Side-chain substitutions in a nanobody against a NIPSNAP family protein

The target was a NIPSNAP family protein, or possibly one domain of it: MAIFEAESWFPIQGKEAEHDAAMQNFLKWVGAHRHLFKEWKSLRYYVKEIAGPNSGRHFIVWEYEDLASFEAYKKRRRDYPGPYAEYKKNDPYHLGVMDHRNMEVEIWYEIDRPLWLE

The starting binder was a nanobody, numbered here sequentially along its chain: QVQLVESGGGMVQPGGSLRLSCAASGFSVSSYLMSWVRRAPGKGPEWVSYIFPSGGKTIYADSVKGRFTISRDNAKNTLYLQMNSLKPEDTALYYCARLDVKPGDFSRYWGQGTQVTVSS

The predicted pose of the binder on its target:
Amino acid sequence: MAIFEAESWFPIQGKEAEHDAAMQNFLKWVGAHRHLFKEWKSLRYYVKEIAGPNSGRHFIVWEYEDLASFEAYKKRRRDYPGPYAEYKKNDPYHLGVMDHRNMEVEIWYEIDRPLWLE
Amino acid sequence: QVQLVESGGGMVQPGGSLRLSCAASGFSVSSYLMSWVRRAPGKGPEWVSYIFPSGGKTIYADSVKGRFTISRDNAKNTLYLQMNSLKPEDTALYYCARLDVKPGDFSRYWGQGTQVTVSS
């Protein structure tokens, strides 16, 4: 059962250009280092354009094959931080461009495929 | 203060049954991804089962599917693991866990564990 991790935030007001540049660099860096993120089946980046109080909110969704893959990645990253030291320097979370006061993280699972319209 | 207290472990013969309980305080079990994790002698932690907050969706490790059932009682704020058809390989210290997912972080709150021993 596929698991999705969704993280969302607003850019810091007045730093939108810096935030956007940091996001482009982050996605480029991840693309060049995919071997560090083998459990990430997909990564998609969105902006909520019309969402009431959440209009302009950014979010990333990571897809994992299952909950075990999600946990294995998080555990490896925590237990063996050395390979991920450069990732941290390229993570916009640490670059002063994301408003941490309103950040959220969610876990989603797919509804059974027979319920899908295709 | 988050607290998890496991109970219901003991010694049982192969083929037997046990029901583990996890009393939670400081949060609602219905609001978090809850799990049972076990640690066999000389091995690292192994996840057993999860129960999701929305709709109570459950998942199981392949090794326990069809034998173990995770459930919760929201009114008692308690998580359960019904273990049937127990095998010697199920011998382990069983922990109840709450998964916390935060921006930039992932962690678990653990109880002290309850011992399950399956032997003839």

All structures and binding outcomes described here were predicted by computation, and none was measured.

Round 1 made the substitution Tyr50Val in the binder's CDR2, where the tyrosine lay against target Leu67 and Glu71 and hydrogen-bonded to the latter. What came of it was a decline in predicted binding, so the starting design remained the parent. The variant could not be placed on the target with confidence. Valine probably lacked both the reach of the ring and a hydroxyl to offer the glutamate.

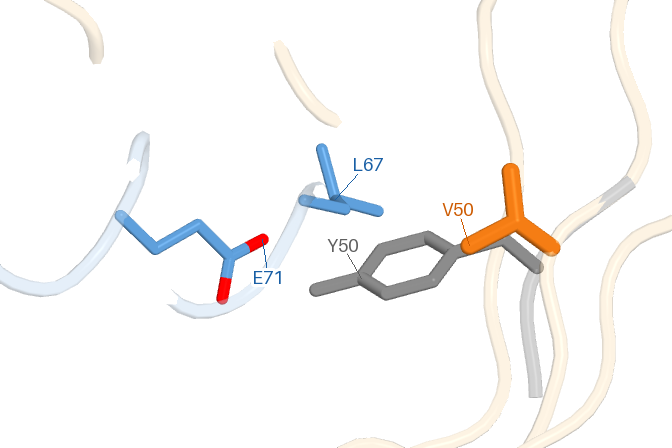
Tyr50Val beside target Leu67 and Glu71, with the old side chain in gray, the new one in orange and target residues in blue. These views use one predicted model apiece and draw its polar contacts as dashes; some don't hold up in repeat predictions, and the text doesn't count them.

Round 2 tried Lys57Glu, also in CDR2, replacing a lysine that rested on target Met1 and Tyr109. When the binder carried this substitution, its predicted affinity fell. No reliable complex emerged, but the shorter, negatively charged side chain may have been a poor substitute for lysine's long hydrocarbon stem.

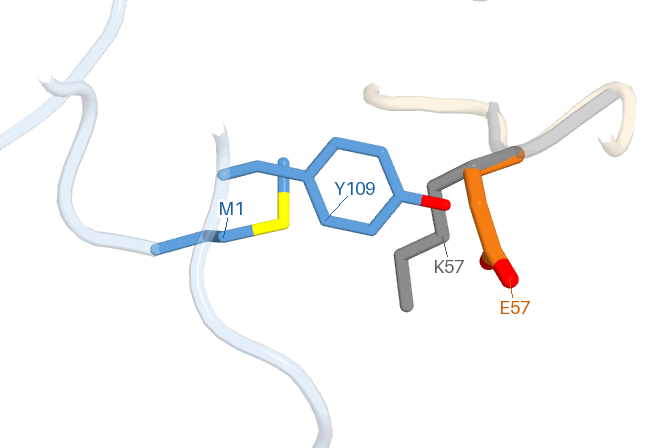
Lys57Glu laid onto the parent's pose, near target Met1 and Tyr109.

Round 3 replaced the same lysine with an aromatic residue, Lys57Tyr. This pushed predicted binding downward, and the binding geometry was again uncertain. Taken with the glutamate result, it suggested that lysine's flexibility or positive charge suited the site.

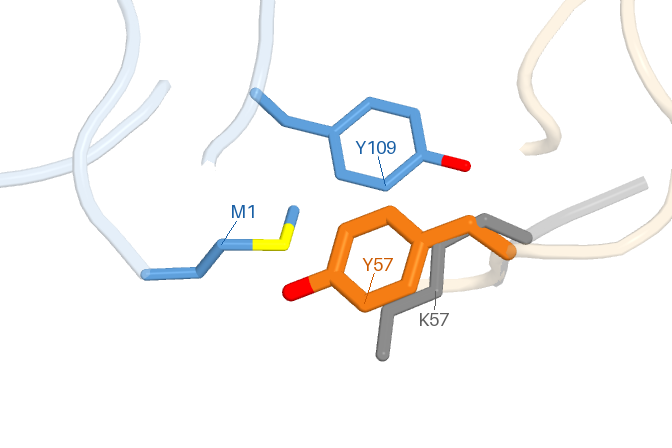
Lys57Tyr superimposed on the parent's pose, with target Met1 and Tyr109.

Round 4 introduced Phe106Thr in CDR3. The phenylalanine touched the target's helical residues Phe70, Glu71 and Lys74 and made a backbone hydrogen bond with target Arg78. With threonine introduced, the computed affinity fell. The model settled on no dependable pose, and a small polar side chain plausibly covered this part of the helix poorly.

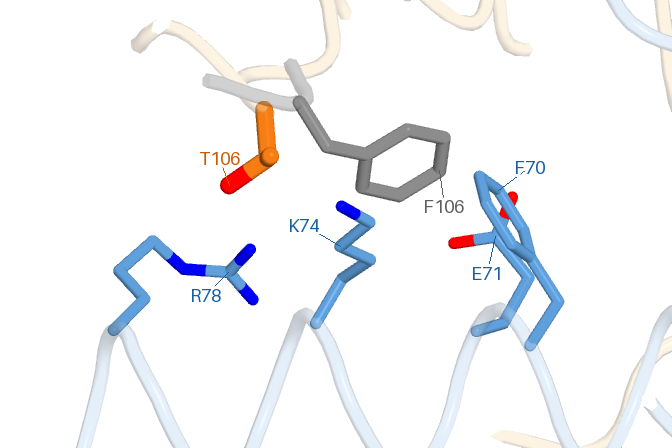
Phe106Thr with target Phe70, Glu71, Lys74 and Arg78.

Round 5 made Lys102Arg at a CDR3 position that only grazed target Val105. Computationally, the variant bound comparably to the parent, which was retained. Arginine made the same glancing contact, while binder Phe106 lost its packing against target Glu71. Exchanging positive residues at the margin of the interface apparently mattered little.

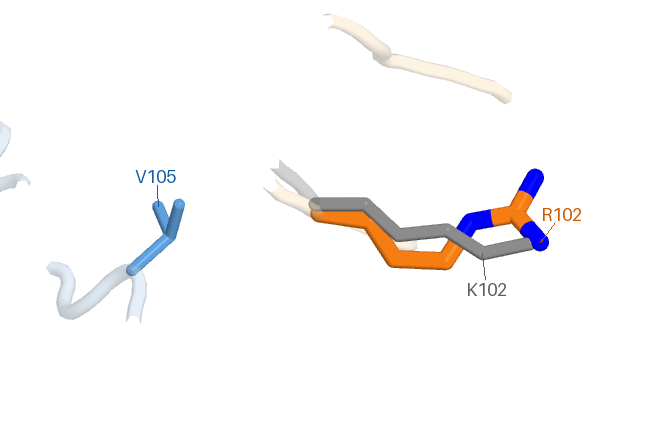
Lys102Arg near target Val105.

Round 6 tested Tyr50Arg, removing the ring that met target Leu67 and the hydroxyl that bonded to target Glu71. The result was a decline in predicted binding, with no trustworthy pose. Although arginine can in principle pair with glutamate, neither it nor valine replaced tyrosine, which suggested a need for the ring and its well-placed hydroxyl.

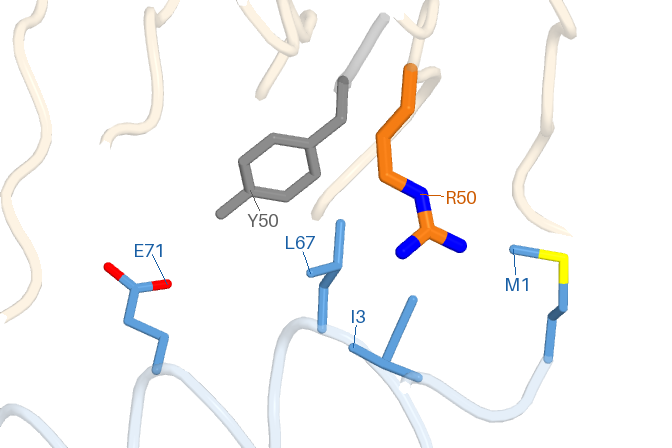
Tyr50Arg with target Met1, Ile3, Leu67 and Glu71.

Round 7 applied Phe106Val to the binder residue lying against target Phe70, Glu71 and Lys74. When the binder carried valine there, its predicted affinity held steady, and the parent stayed. Valine lost the contact with Glu71 but kept the rest, including the backbone bond with target Arg78, and binder Gly104 gained backbone hydrogen bonds with target Glu7 and Arg77. Since valine and threonine have nearly the same shape, nonpolar character seemed to matter more here than an aromatic ring.

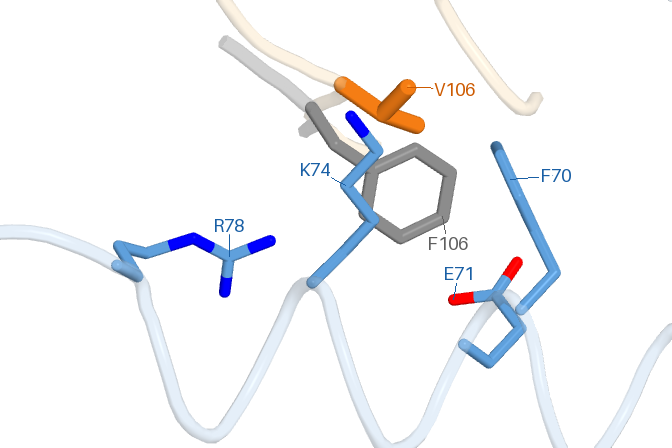
Phe106Val with target Phe70, Glu71, Lys74 and Arg78.

Round 8 made Val101Ile in CDR3, where valine sat on a hydrophobic patch formed by target Phe70, Val105 and Ile107. The substitution moved predicted binding essentially nowhere and was not kept. Isoleucine touched the same residues, so its extra carbon appeared to find no useful new surface.

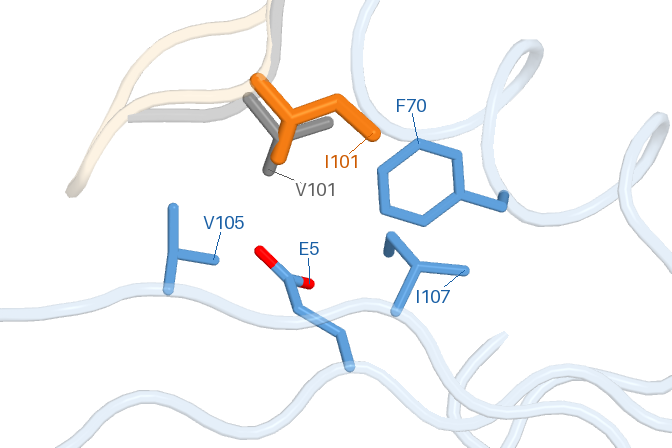
Val101Ile with target Glu5, Phe70, Val105 and Ile107.

Round 9 tried Ser28Thr in CDR1, at a serine with no persistent contact with the target. With threonine in place, the modelled affinity held steady and the parent was unchanged. The new residue also stayed clear of the target, as might be expected of a conservative change outside the interface.

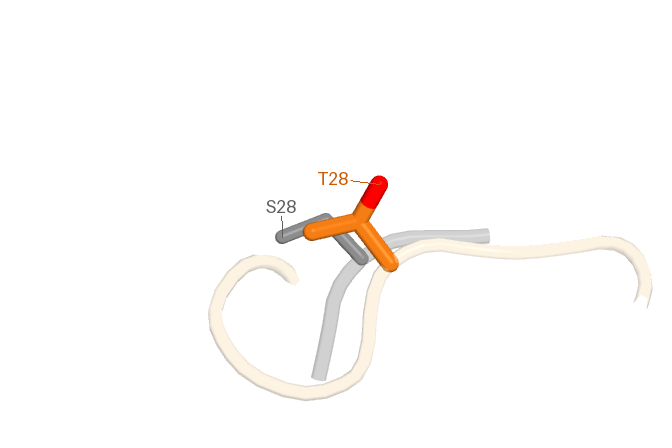
Ser28Thr, with no target residue close enough to be drawn.

Round 10 introduced Arg108Asn in CDR3, where the arginine formed a salt bridge with target Glu71. Computationally, this variant bound less favorably than the parent, and its placement was uncertain. Asparagine is short and neutral, so loss of the charge pair was the likely cause.

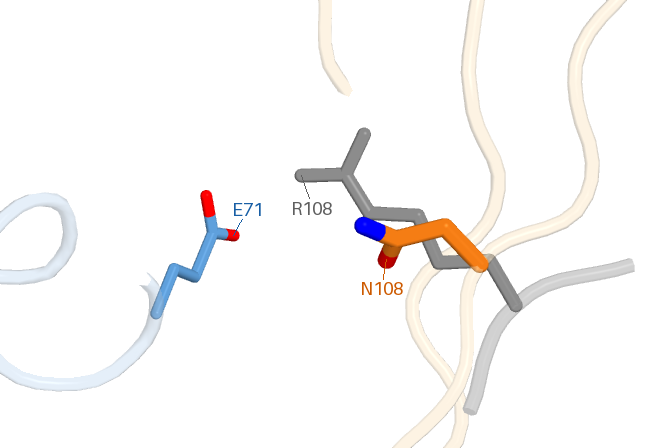
Arg108Asn near target Glu71.

Round 11 made Gly104Arg at a CDR3 glycine that only brushed target Glu7. What followed was an improvement in predicted binding, and the variant became the parent. The arginine formed salt bridges with target Glu7 and Asp91 and lay against Asp91 and Tyr93. Bringing a positive charge to these acidic residues apparently outweighed the loss of a backbone hydrogen bond between binder Pro103 and target Tyr93.

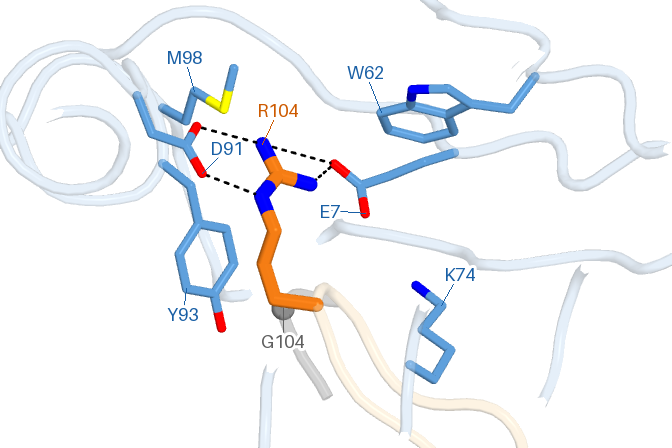
Gly104Arg with target Glu7, Trp62, Lys74, Asp91, Tyr93 and Met98.

Round 12 repeated Lys102Arg on the new parent, in which the lysine lightly touched target Glu5 and Val105. When the binder carried it, the expected affinity stayed level, and it was not adopted. The arginine merely skimmed Val105, suggesting that this side chain helped only where it could properly engage an acidic partner.

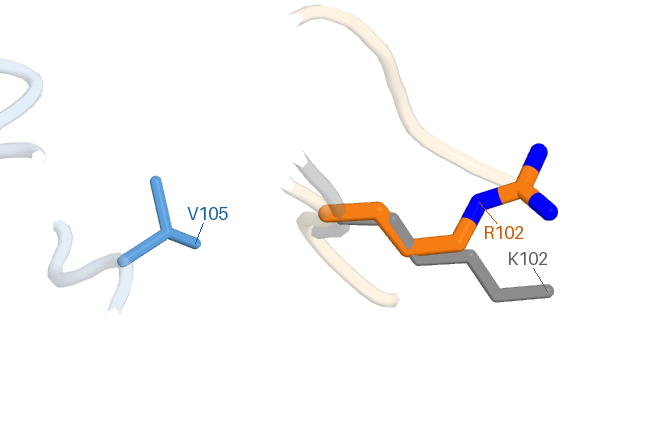
Lys102Arg beside target Val105.

Round 13 tested Arg104Trp, replacing the binder arginine that bridged target Glu7 and Asp91. This pushed predicted binding downward, so arginine stayed. Tryptophan nevertheless engaged the target extensively, lying against Arg77, Tyr80, Tyr93 and His94, hydrogen-bonding to Asp91 and His94, and making backbone bonds with Glu7 and Arg77. The salt bridges were gone, however, and binder Pro103 no longer rested on target Tyr93. Charge pairing seemed to be worth more here than broad contact.

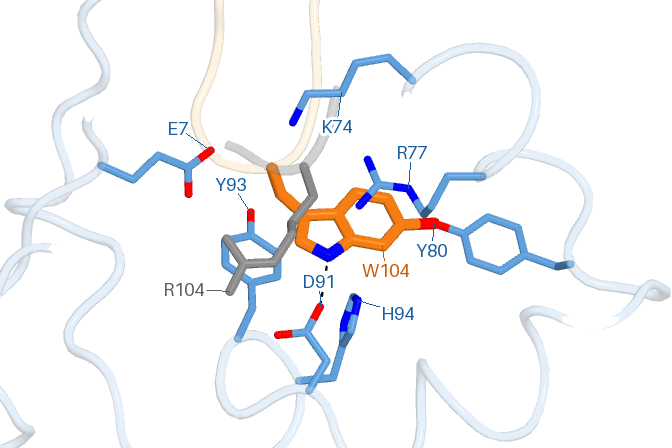
Arg104Trp with target Glu7, Lys74, Arg77, Tyr80, Asp91, Tyr93 and His94.

Round 14 made Val101Leu at the binder valine that contacted target Phe70, Val105 and Ile107. With leucine introduced, the predicted affinity rose, and the substitution was carried forward alongside Gly104Arg. Leucine lay along the target strand at Val105, Glu106 and Ile107, leaving Phe70 in this model. Elsewhere, binder Arg104 gained contact with target Trp62, and binder Pro103 lost contact with target Val105. Because the equally large isoleucine had made no difference, the gain probably came from shape, as leucine branches farther from the backbone.

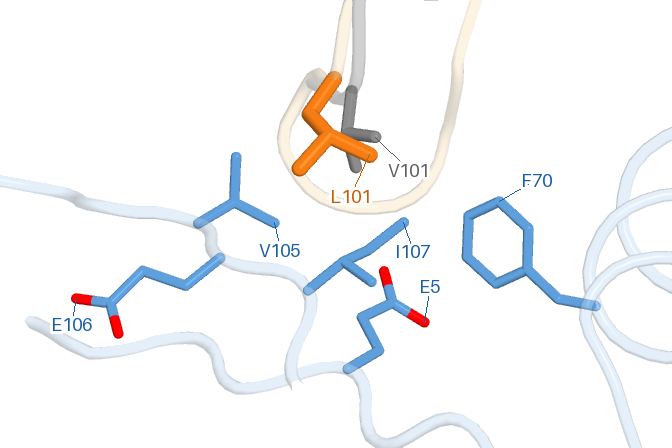
Val101Leu with target Glu5, Phe70, Val105, Glu106 and Ile107.

Round 15 tried Leu99Phe in CDR3, where leucine made only marginal contact with target Glu71 and Ile107. Computationally, the variant bound comparably to the parent and was set aside. The ring reached target Phe70, and binder Pro103 regained target Val105. The contacts did not explain why these additions brought no benefit.

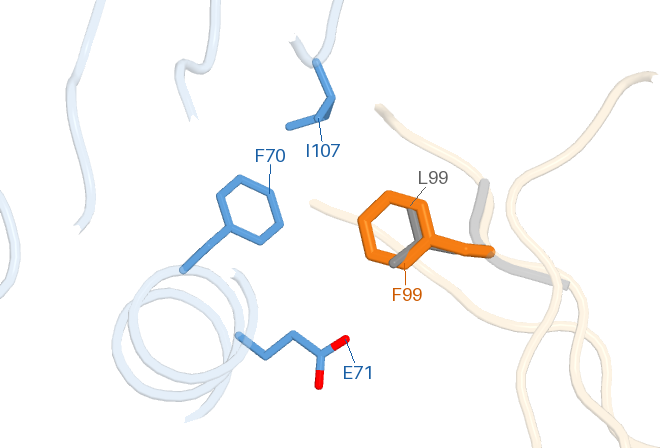
Leu99Phe with target Phe70, Glu71 and Ile107.

Round 16 introduced Gly55Tyr in CDR2, at a glycine with no lasting target contact. The result was an improvement in predicted binding, and this variant became the parent. The tyrosine only grazed target Tyr109 and Ile111, while binder Arg104 lost its contact with target Trp62 and binder Arg108 came near the like-charged target Lys75. The ring may have covered a little nonpolar surface at the rim, but the contacts gave no clear account of the gain.

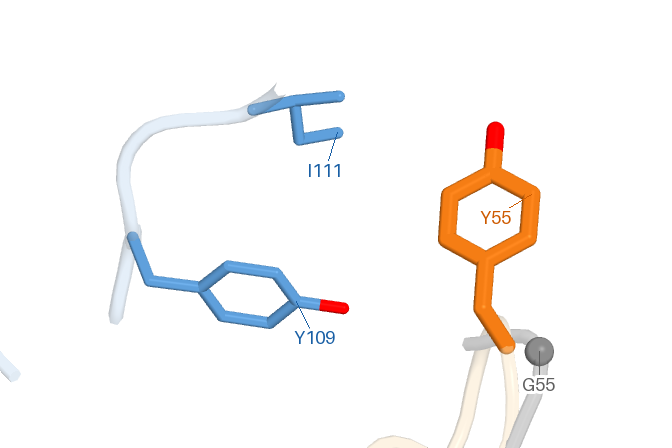
Gly55Tyr near target Tyr109 and Ile111.

Round 17 applied Leu99Phe to this parent, whose leucine scarcely reached target Glu71. When the binder carried phenylalanine, its predicted affinity held steady, and leucine was retained. The ring again met target Phe70, and binder Arg104 recovered target Trp62. The position seemed to accept either hydrophobic residue without preference.

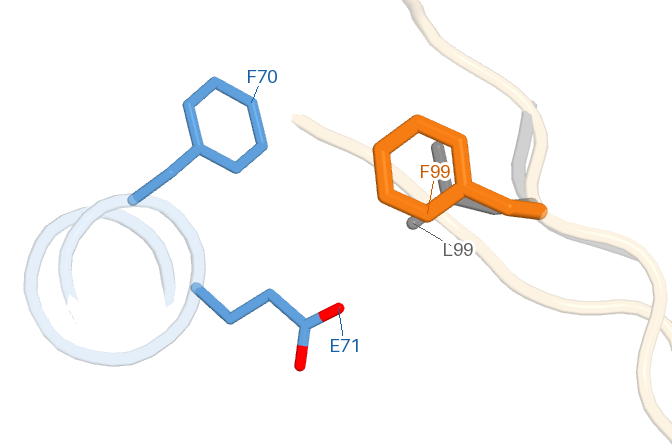
Leu99Phe beside target Phe70 and Glu71.

The best design of the series combined Gly55Tyr, Val101Leu and Gly104Arg. It was predicted to bind far better than the starting nanobody, although its interface was modelled with only moderate confidence.

Its sequence was: QVQLVESGGGMVQPGGSLRLSCAASGFSVSSYLMSWVRRAPGKGPEWVSYIFPSYGKTIYADSVKGRFTISRDNAKNTLYLQMNSLKPEDTALYYCARLDLKPRDFSRYWGQGTQVTVSS

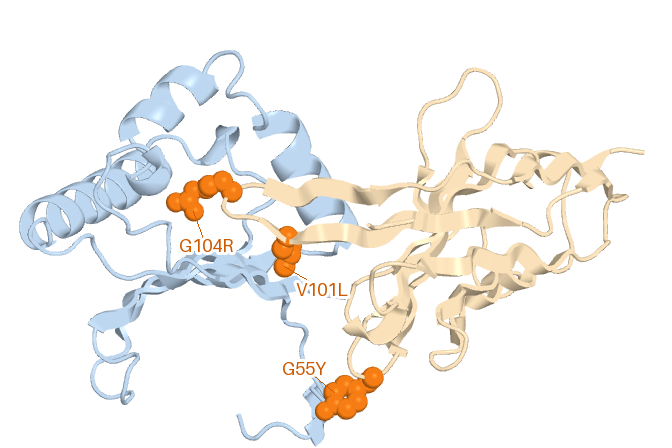
The whole final complex, with the target in pale blue, the binder in pale orange and the side chains that differ from the start as orange spheres.

Overall, the predictions favored a CDR3 that combined well-placed positive charges with fitted nonpolar side chains. Arginine at binder position 104 paired with target Glu7 and Asp91, and arginine at 108 with target Glu71. Leucine was preferred to valine or isoleucine at binder position 101, where in the final model it covered target Phe70 as well as the strand from Val105 to Ile107. Binder position 106 accepted phenylalanine or valine against the target helix. In the final model, binder Pro103 also rested on target Tyr93, Met103 and Val105, and binder Asp105 paired with target Arg78, though neither was varied.

In CDR2, the predictions favored tyrosine at 50 for target Leu67 and Glu71, lysine at 57 for target Met1 and Tyr109, and, for less evident reasons, tyrosine over glycine at 55. Binder Leu33 in CDR1 and Phe52 and Ile59 in CDR2 supplied further hydrophobic contact but went untested. The changes tried at binder positions 28, 99 and 102 offered no predicted advantage. Those to avoid were valine or arginine at 50, glutamate or tyrosine at 57, threonine at 106, and the exchange of a salt-bridging arginine for tryptophan at 104 or asparagine at 108.